Biochemist: An exposed tryptophan is the most distinctive feature of this site. It sits on a strand of the target, dTDP-4-dehydrorhamnose 3,5-epimerase from Bacteria, an enzyme of the pathway that makes dTDP-L-rhamnose. The binder is a 64-residue minibinder. These are the two chains we start from.
Target sequence: MNIIHTEIYDILIIEPIIFKDDRGFFMEIFRADMMAKFGIKYQFVQDNHSGSKRNILRGLHYQIKRPQGKLVRVVAGEIFDVAVDLRKSSKTFGKWIAAILSAENKKMLWIPPGFAHGFFVISEWAEVIYKATDYYAPEYDRSIIWNDPDISIKWPIPEGSEPILSEKDKSGKRLKEAEVFD
Starting binder sequence: MTKEERKKLAKEYYEAYEKYKKLYYEARKKNGLLFQDNPETQKYFIEMILAKMKAYELEEEERR

Co-folded model of the target and the binder:
């Protein structure tokens, strides 16, 4: 597998090596030894699976305590996947990275602890699986508003459309008011 | 629009997608690291994705 630093150094794009033949394909999607070479030595303790329709936007989510690293992949469809740096002392605090993740391109995104995560569904349907480095802790669950003007994520929302969000995600906090990491 | 017109338009959007994809990668190499600090890179990336979404929508209508 190929592991690539993004413009925010700690966020990694992971490209599996795909072996194809007339029956289909095979690829290794996770190797603890390869992740460890990039400083990723967490135990992945929880896997989550979601399905979402076009124009659904989920995020921006993080846990202020027991922060989660996430290894994100798409098994059906295609998403615009986003990570936002919430580490106040970071040179890239409040900056964001996006990647196109799809069943077709098979790319994965590593989002370390200290980042918020969200995605926007591009295809008619998308199924997202991610591995998390800590358990879901609802008392520590936090949201940053998806359209925060200081972060200014350029979501690829078609003209005349509105994203579809849960009530919780519509009520995310502004970056200026949110609890963030040191 | 007709079924044939819809197929032709979807093909045009896939062609636009490939065009903007190329421009995006060229702009990224030229302009450096932070996507949100580079309007040219942002423009091409967004246009690339929007073109692909339009193509998907047209193909979905055809399959119905």
């Amino acid at each position: 597998m190929n592991i690539i630093h993004t413009e925010i150094y700690d966020i990694l794009i992971i490209e599996p090596i795909i072996f194809k033949d007339d029956r289909g394909f095979f690829m290794e999607i996770f190797r603890a030894d390869m992740m460890a070479k990039f400083g990723i030595k967490y135990q992945f303790v929880q896997d989550n699976h979601s399905g979402s329709k076009r124009n659904i936007l989920r995020g921006l989510h993080y846990q202020i305590k027991r922060p989660q690293g996430k290894l994100v992949r798409v098994v059906a469809g295609e998403i615009f996947d986003v990570a936002v740096d919430l580490r106040k002392s970071s040179k890239t605090f409040g900056k964001w990275i996006a990647a196109i993740l799809s069943a077709e391109n098979k790319k994965m995104l590593w989002i370390p602890p200290g980042f918020a995560h969200g995605f926007f569904v591009i295809s008619e349907w998308a199924e997202v699986i991610y591995k998390a480095t800590d358990y879901y802790a609802p008392e520590y669950d936090r949201s940053i508003i998806w359209n925060d003007p200081d972060i200014s994520i350029k979501w690829p929302i078609p003209e005349g459309s509105e994203p579809i969000l849960s009530e919780k995600d519509k009520s995310g906090k502004r970056l200026k008011e949110a609890e963030v990491f040191d | 629009m007709t079924k044939e017109e819809r197929k032709k338009l979807a093909k045009e959007y896939y062609e636009a997608y490939e065009k903007y994809k190329k421009l995006y990668y060229e702009a990224r190499k030229k302009n450096g690291l932070l996507f949100q600090d580079n309007p040219e890179t942002q423009k091409y990336f967004i246009e690339m994705i929007l073109a692909k979404m339009k193509a998907y929508e047209l193909e979905e209508e055809e399959r119905r």
Which residues surround that tryptophan, and how does the binder meet them?

Structural biologist: It is the target's Trp96, with Lys95 beside it. Nearby strands offer Phe80, Ile100 and Phe120, and loops add Ile122, Pro156 and Pro158, so much of the surface is greasy. Charges surround it: Glu7, Glu78 and Glu124 are acidic, Arg54 and Lys154 basic. In the starting model, the binder's second helix lies over the greasy part, while the loop before that helix reaches Trp96, Lys95 and Glu7. Nothing here has been measured in the laboratory; the structures and the binding effects are all computed.

Biochemist: Start with the loop residue facing Trp96. If we make p.Phe35Thr, do we lose predicted affinity?

Structural biologist: No, predicted affinity is about the same, so the starting design remains the best design so far. The binder's Phe35 rests against the target's Trp96. Thr35 makes only slight contact with Trp96 and Glu7. Two aromatic rings side by side look valuable, but the prediction suggests that this pairing contributes little here.

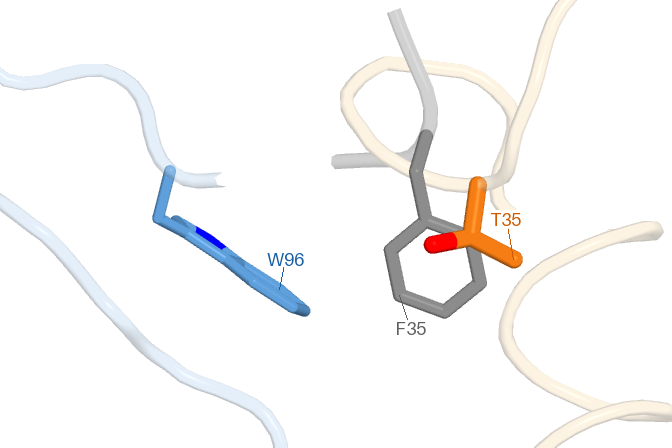
Close-up of p.Phe35Thr with the target's Trp96; the old side chain is gray, the new one orange and the target's residue blue. Only one of the repeated predictions is pictured each time, with dashes for its possible hydrogen bonds; the text follows the consensus of the predictions, so the two can differ.

Biochemist: A basic question: what does the triple variant p.Leu33Lys/p.Gln36Leu/p.Leu50Phe do to predicted affinity? Two of the mutations are in the loop and one is in helix 2.

Structural biologist: It reduces it, and the best design so far is unchanged. Before the mutations, the binder's Leu33 touches Glu7, Gln36 lies against Lys95 and Trp96, and Leu50 packs against Pro156 and Pro158. The model cannot place the variant convincingly, so its new contacts can't be read. Lys33 might have been expected to pair with the acidic Glu7, but the three mutations come together and no single one can be blamed.

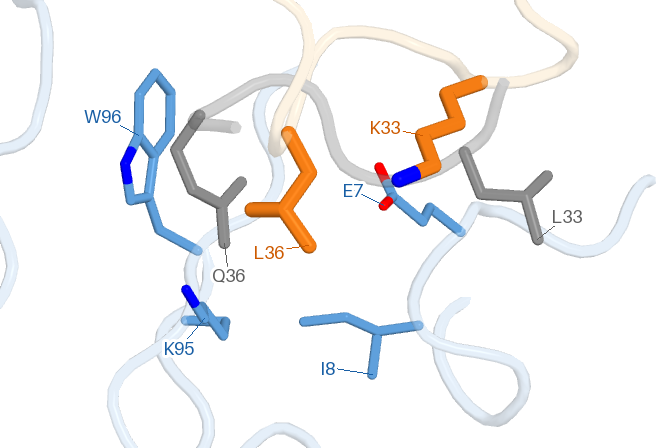
Close-up of p.Gln36Leu and p.Leu33Lys with the target's Glu7, Ile8, Lys95 and Trp96.

Biochemist: Should the p.Arg63Asn variant, near the end of helix 2, be considered a downgrade from the best design so far?

Structural biologist: No, the prediction makes it a lateral move, and the best design so far stands. Arg63 only grazes the target's Glu124, and Asn63 has no steady contact at all. The neighbouring Arg64 already forms a salt bridge with Glu124 in this model, which may be why losing the charge at 63 costs so little.

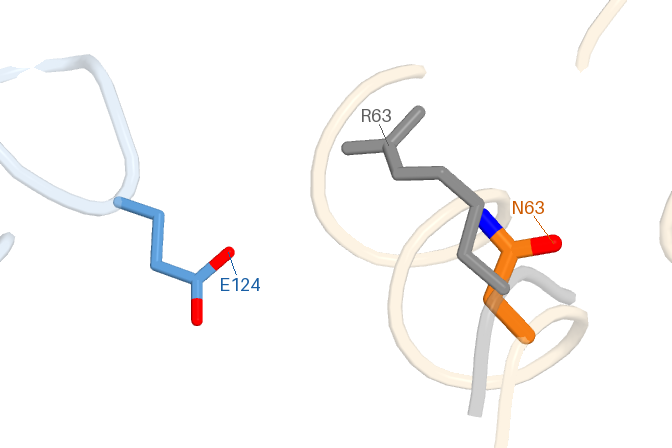
Close-up of p.Arg63Asn with the target's Glu124.

Biochemist: What happens to predicted affinity when p.Lys52Ala is introduced into helix 2?

Structural biologist: It falls by a large margin, so the mutation is not kept. Lys52 lies along the target's Glu78 and forms a salt bridge with it. Alanine has neither the charge nor the length to replace that, and the variant has no pose we can trust. The likely cause is that Glu78 loses its positive partner.

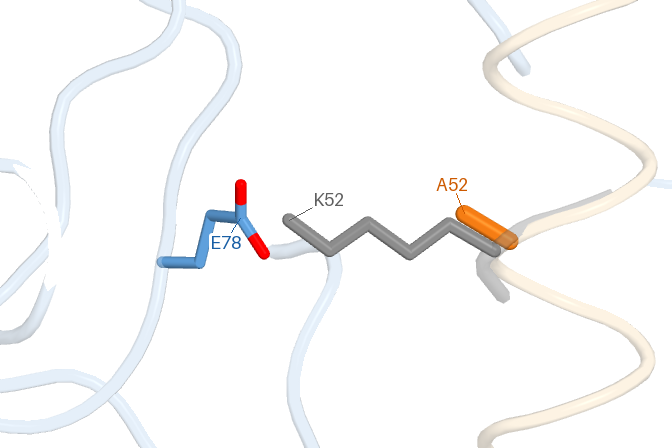
Close-up of p.Lys52Ala, with the variant laid onto the earlier design's pose, and the target's Glu78.

Biochemist: Will p.Leu50Glu, also in helix 2, let the binder engage the target more strongly?

Structural biologist: No, the prediction is for much weaker engagement, and the best design so far stays. Leu50 packs against the target's Pro156 and Pro158. Glutamate brings a negative charge to that nonpolar patch, and it probably pays a price for leaving water without finding a partner. The model gives no reliable pose for the variant.

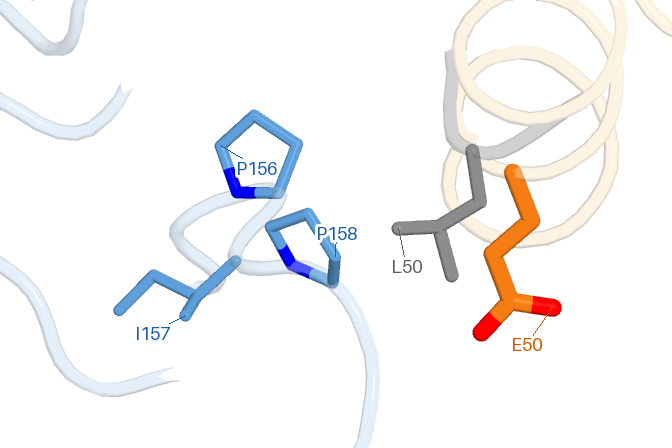
Close-up of p.Leu50Glu with the target's Pro156, Ile157 and Pro158.

Biochemist: Further along the same helix, if we make p.Met53Phe, do we lose predicted affinity?

Structural biologist: Yes, it drops, and Met53 is retained. This methionine touches the target's Phe120, Ile122 and Pro158. Phenylalanine is just as greasy, so polarity isn't the problem; its rigid ring may fit less well than methionine's flexible chain. That is tentative, because the variant's pose is uncertain.

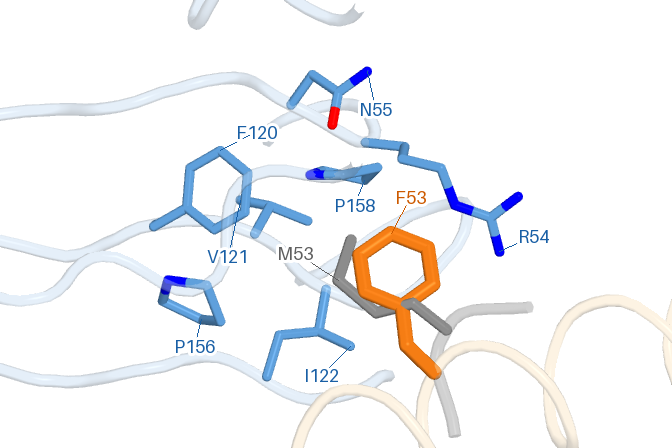
Close-up of p.Met53Phe with the target's Arg54, Asn55, Phe120, Val121, Ile122, Pro156 and Pro158.

Biochemist: Back to the loop. What does p.Leu33Gly on its own do to predicted affinity?

Structural biologist: It raises it, and this variant becomes the best design so far. Leu33 packs against the target's Glu7, whereas Gly33 hardly meets it. Meanwhile the binder's Leu34 gains contact with Lys95. A greasy side chain against a charged glutamate is a poor match, so removing it may cost little and let the loop settle better.

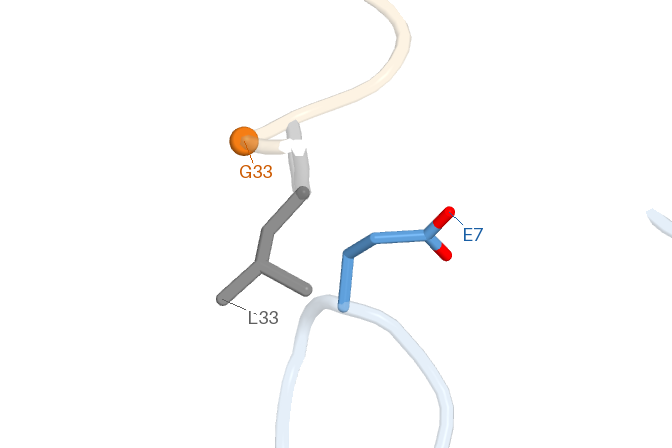
Close-up of p.Leu33Gly with the target's Glu7.

Biochemist: With Gly33 in place, should the p.Gln36Glu variant be considered a downgrade from the best design so far?

Structural biologist: Yes, a severe one by prediction, and Gln36 stays. This is surprising: Glu36 keeps the contacts with the target's Lys95 and Trp96 and adds a salt bridge with Lys95. The contacts don't explain the result. It is a reminder that a new salt bridge in a model does not guarantee stronger predicted binding.

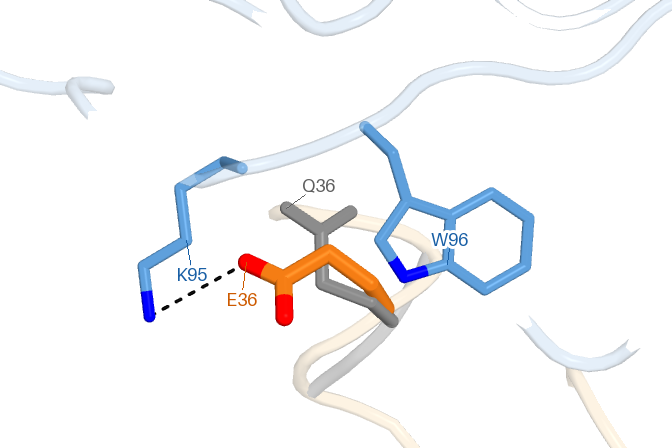
Close-up of p.Gln36Glu with the target's Lys95 and Trp96.

Biochemist: What happens to predicted affinity when p.Arg28Met is introduced into helix 1?

Structural biologist: It falls, so Arg28 is kept. Arg28 forms a salt bridge with the target's Glu7. Met28 has similar reach but no charge, and keeps only a faint contact. The lost charge pairing is the likely reason.

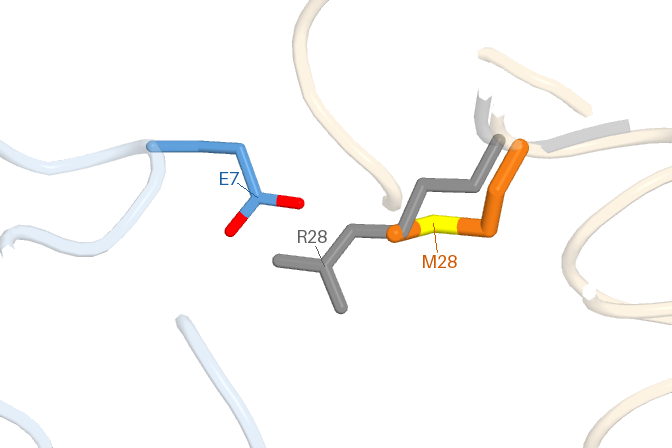
Close-up of p.Arg28Met with the target's Glu7.

Biochemist: Threonine at position 35 changed little. Will p.Phe35Leu let the binder engage the target more strongly?

Structural biologist: Yes, much more strongly by prediction, and the best design so far now carries Gly33 and Leu35. Leu35 still packs against the target's Trp96. Elsewhere, the binder's Leu34 gains Ile8, and Ile46 gains Phe80. Perhaps leucine is compact enough to let its neighbours settle while staying greasier than threonine, which holds Trp96 only weakly.

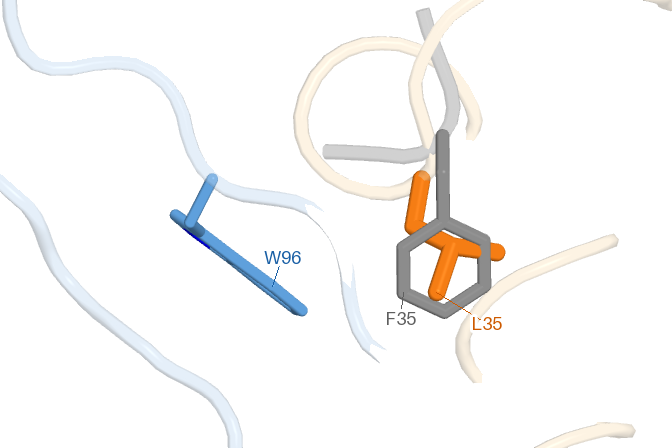
Close-up of p.Phe35Leu with the target's Trp96.

Biochemist: Ile46 in helix 2 now has more contacts. If we make p.Ile46Val, do we lose predicted affinity?

Structural biologist: Yes, we do, and Ile46 stays. Isoleucine touches the target's Phe80, Lys154 and Pro156; valine keeps only Pro156. The two are equally nonpolar, so the shorter side chain is the probable cause.

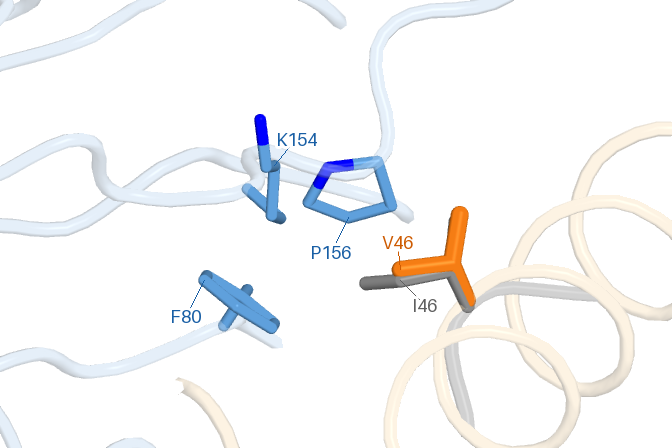
Close-up of p.Ile46Val with the target's Phe80, Lys154 and Pro156.

Biochemist: What does p.Gly33Tyr, which puts a large side chain back into the loop, do to predicted affinity?

Structural biologist: It reduces it greatly, so glycine remains. Tyr33 makes no more of the target's Glu7 than Gly33 does, only a slight contact. The binder's Asp37 gains a salt bridge with Lys95, yet that doesn't rescue the variant. The bulk of tyrosine may disturb the loop, which would agree with the gain when leucine gave way to glycine.

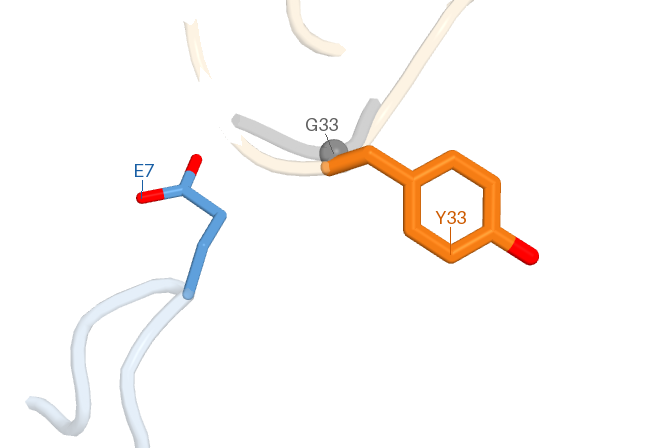
Close-up of p.Gly33Tyr with the target's Glu7.

Biochemist: Phenylalanine at position 50 has so far appeared only in company. Should the single p.Leu50Phe variant be considered a downgrade from the best design so far?

Structural biologist: Yes, it is predicted to be worse, and Leu50 stays. Leu50 packs against the target's Pro156 and Pro158; Phe50 meets Pro156 and Ile157 instead. The binder's Phe45 gains Ala98, but Ile46 loses both Phe80 and Pro156. The larger ring seems to upset its neighbours. The earlier triple variant also fared badly with Phe50, though its other mutations may have contributed.

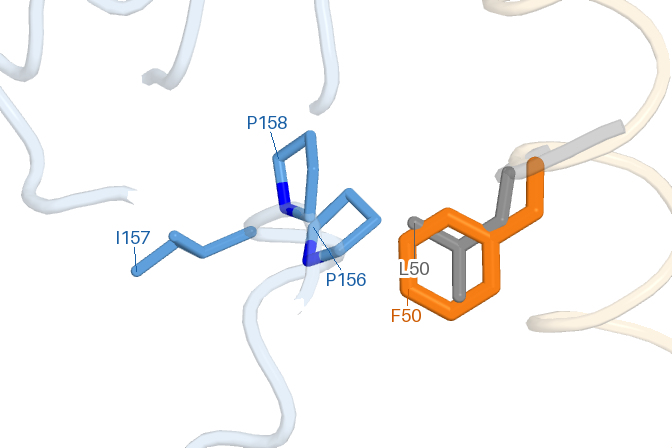
Close-up of p.Leu50Phe with the target's Pro156, Ile157 and Pro158.

Biochemist: What happens to predicted affinity when p.Lys7Arg/p.Tyr17Ser/p.Gly32Pro is introduced? Two of these are in helix 1 and one is in the loop.

Structural biologist: It rises, and all three mutations are carried into the best design so far. None of these positions has steady contact with the target, before or after, so the contacts don't explain the gain. Proline is stiffer than glycine and might steady the loop, but the three were never separated, so none can take the credit.

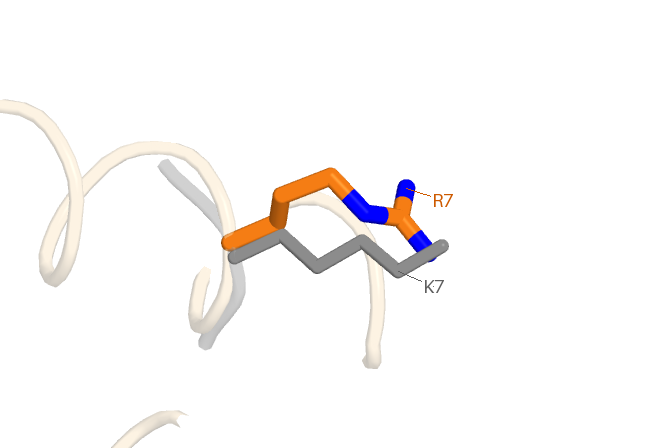
Close-up of p.Lys7Arg, with no target residue close enough to be drawn.

Biochemist: Will p.Ile49Glu, in the middle of helix 2, let the binder engage the target more strongly?

Structural biologist: No, far less strongly by prediction, and Ile49 is retained. It packs against the target's Phe80, Ile100, Ile122 and Pro156, a thoroughly nonpolar set. A charged glutamate is unlikely to be at home there, and the variant's pose can't be trusted.

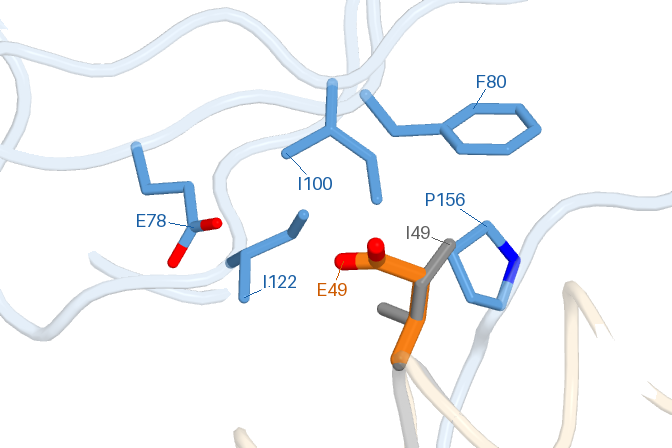
Close-up of p.Ile49Glu, with the variant laid onto the earlier design's pose, and the target's Glu78, Phe80, Ile100, Ile122 and Pro156.

Biochemist: If we make p.Leu34Asp in the loop, do we lose predicted affinity?

Structural biologist: Yes, a great deal, so Leu34 stays. Leucine packs against the target's Glu7, Ile8 and Lys95. Asp34 loses Ile8 and keeps only light contact with the other two. Its negative charge is poorly suited to a place beside Glu7 and Ile8. The binder's Asp37 again gains a salt bridge with Lys95, and again this doesn't make up the loss.

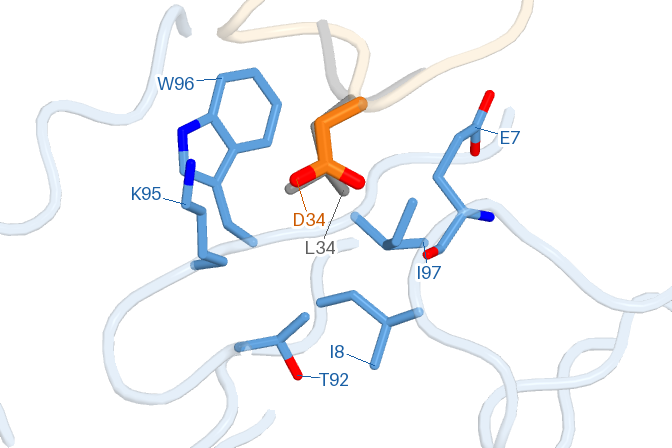
Close-up of p.Leu34Asp with the target's Glu7, Ile8, Thr92, Lys95, Trp96 and Ile97.

Biochemist: What does the triple variant p.Arg28Gln/p.Phe45Asn/p.Leu50Phe do to predicted affinity?

Structural biologist: It reduces it greatly, and the best design so far is unchanged. Gln28 swaps the salt bridge with the target's Glu7 for a faint contact. Phe45 packs against Phe80 and Ile100, while Asn45 only brushes Phe80. Phe50 touches Pro156, Ile157 and Pro158, but the binder's Ile46 loses Phe80 and Lys154. Lost charge and lost greasy contact may both matter; their shares can't be told apart.

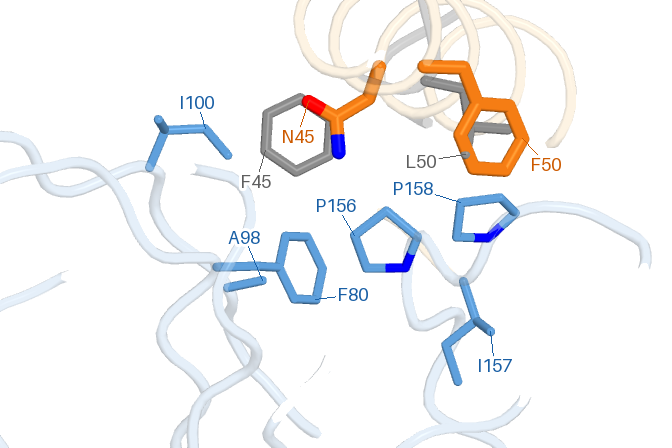
Close-up of p.Leu50Phe and p.Phe45Asn with the target's Phe80, Ala98, Ile100, Pro156, Ile157 and Pro158.

Biochemist: Should the p.Ile49Asn/p.Met53Leu/p.Tyr56His variant, with all three mutations in helix 2, be considered a downgrade from the best design so far?

Structural biologist: Yes, a large one by prediction, and none of the three is adopted. Ile49 and Met53 cover the target's greasy centre, and Tyr56 hydrogen-bonds to Glu78 while touching Ile122 and Ser123. The variant has no dependable pose. Polar Asn49 is a plausible weak point, given how badly glutamate fares there, but the mutations weren't tested apart.

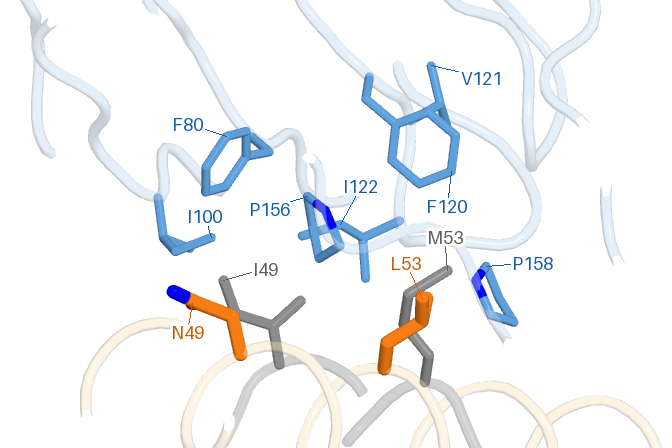
Close-up of p.Met53Leu and p.Ile49Asn with the target's Phe80, Ile100, Phe120, Val121, Ile122, Pro156 and Pro158.

Biochemist: Which design comes out on top, then, and how does it differ from the start?

Structural biologist: The overall best is the starting design with p.Lys7Arg/p.Tyr17Ser/p.Gly32Pro/p.Leu33Gly/p.Phe35Leu. It is predicted to bind far better than the start, with a confidently modelled interface, though whether it really binds is unknown.
Final binder sequence: MTKEERRKLAKEYYEASEKYKKLYYEARKKNPGLLQDNPETQKYFIEMILAKMKAYELEEEERR

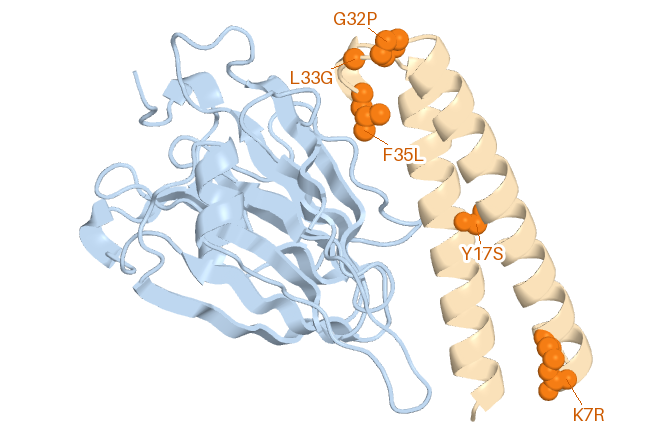
The whole final complex, with the target in pale blue, the binder in pale orange, and the side chains that differ from the start as orange spheres.

Biochemist: What does this target want from a binder?

Structural biologist: The predictions favor a greasy face on helix 2. Ile49 suits Phe80, Ile100, Ile122 and Pro156, and glutamate there is heavily penalized. Leu50 suits the prolines: glutamate is much worse, and phenylalanine is worse even alone. Ile46 needs its full length, since valine falls short. Met53 is preferred to phenylalanine; leucine was seen only in a mixed variant. Phe45 covers Phe80 and Ile100, but its replacement was never isolated.

Around that face, charges should be matched. Lys52 opposite Glu78 matters greatly, and Arg28 opposite Glu7 helps. Glu124 also has a positive partner, Arg63 in the final model, although losing that arginine made little difference in the starting design.

In the loop, the predictions favor a small residue at 33, where glycine beats leucine and tyrosine is poor. They favor leucine at 34, with aspartate strongly disfavored, and leucine at 35 against Trp96, where phenylalanine and threonine rank alike and lower. Gln36 should stay neutral, since glutamate is much worse for reasons the contacts don't show.

What to avoid is a charge on the greasy face, bulk at 33, and trust in a new salt bridge to Lys95 as a sign of success: it appeared in three variants that all fell far behind.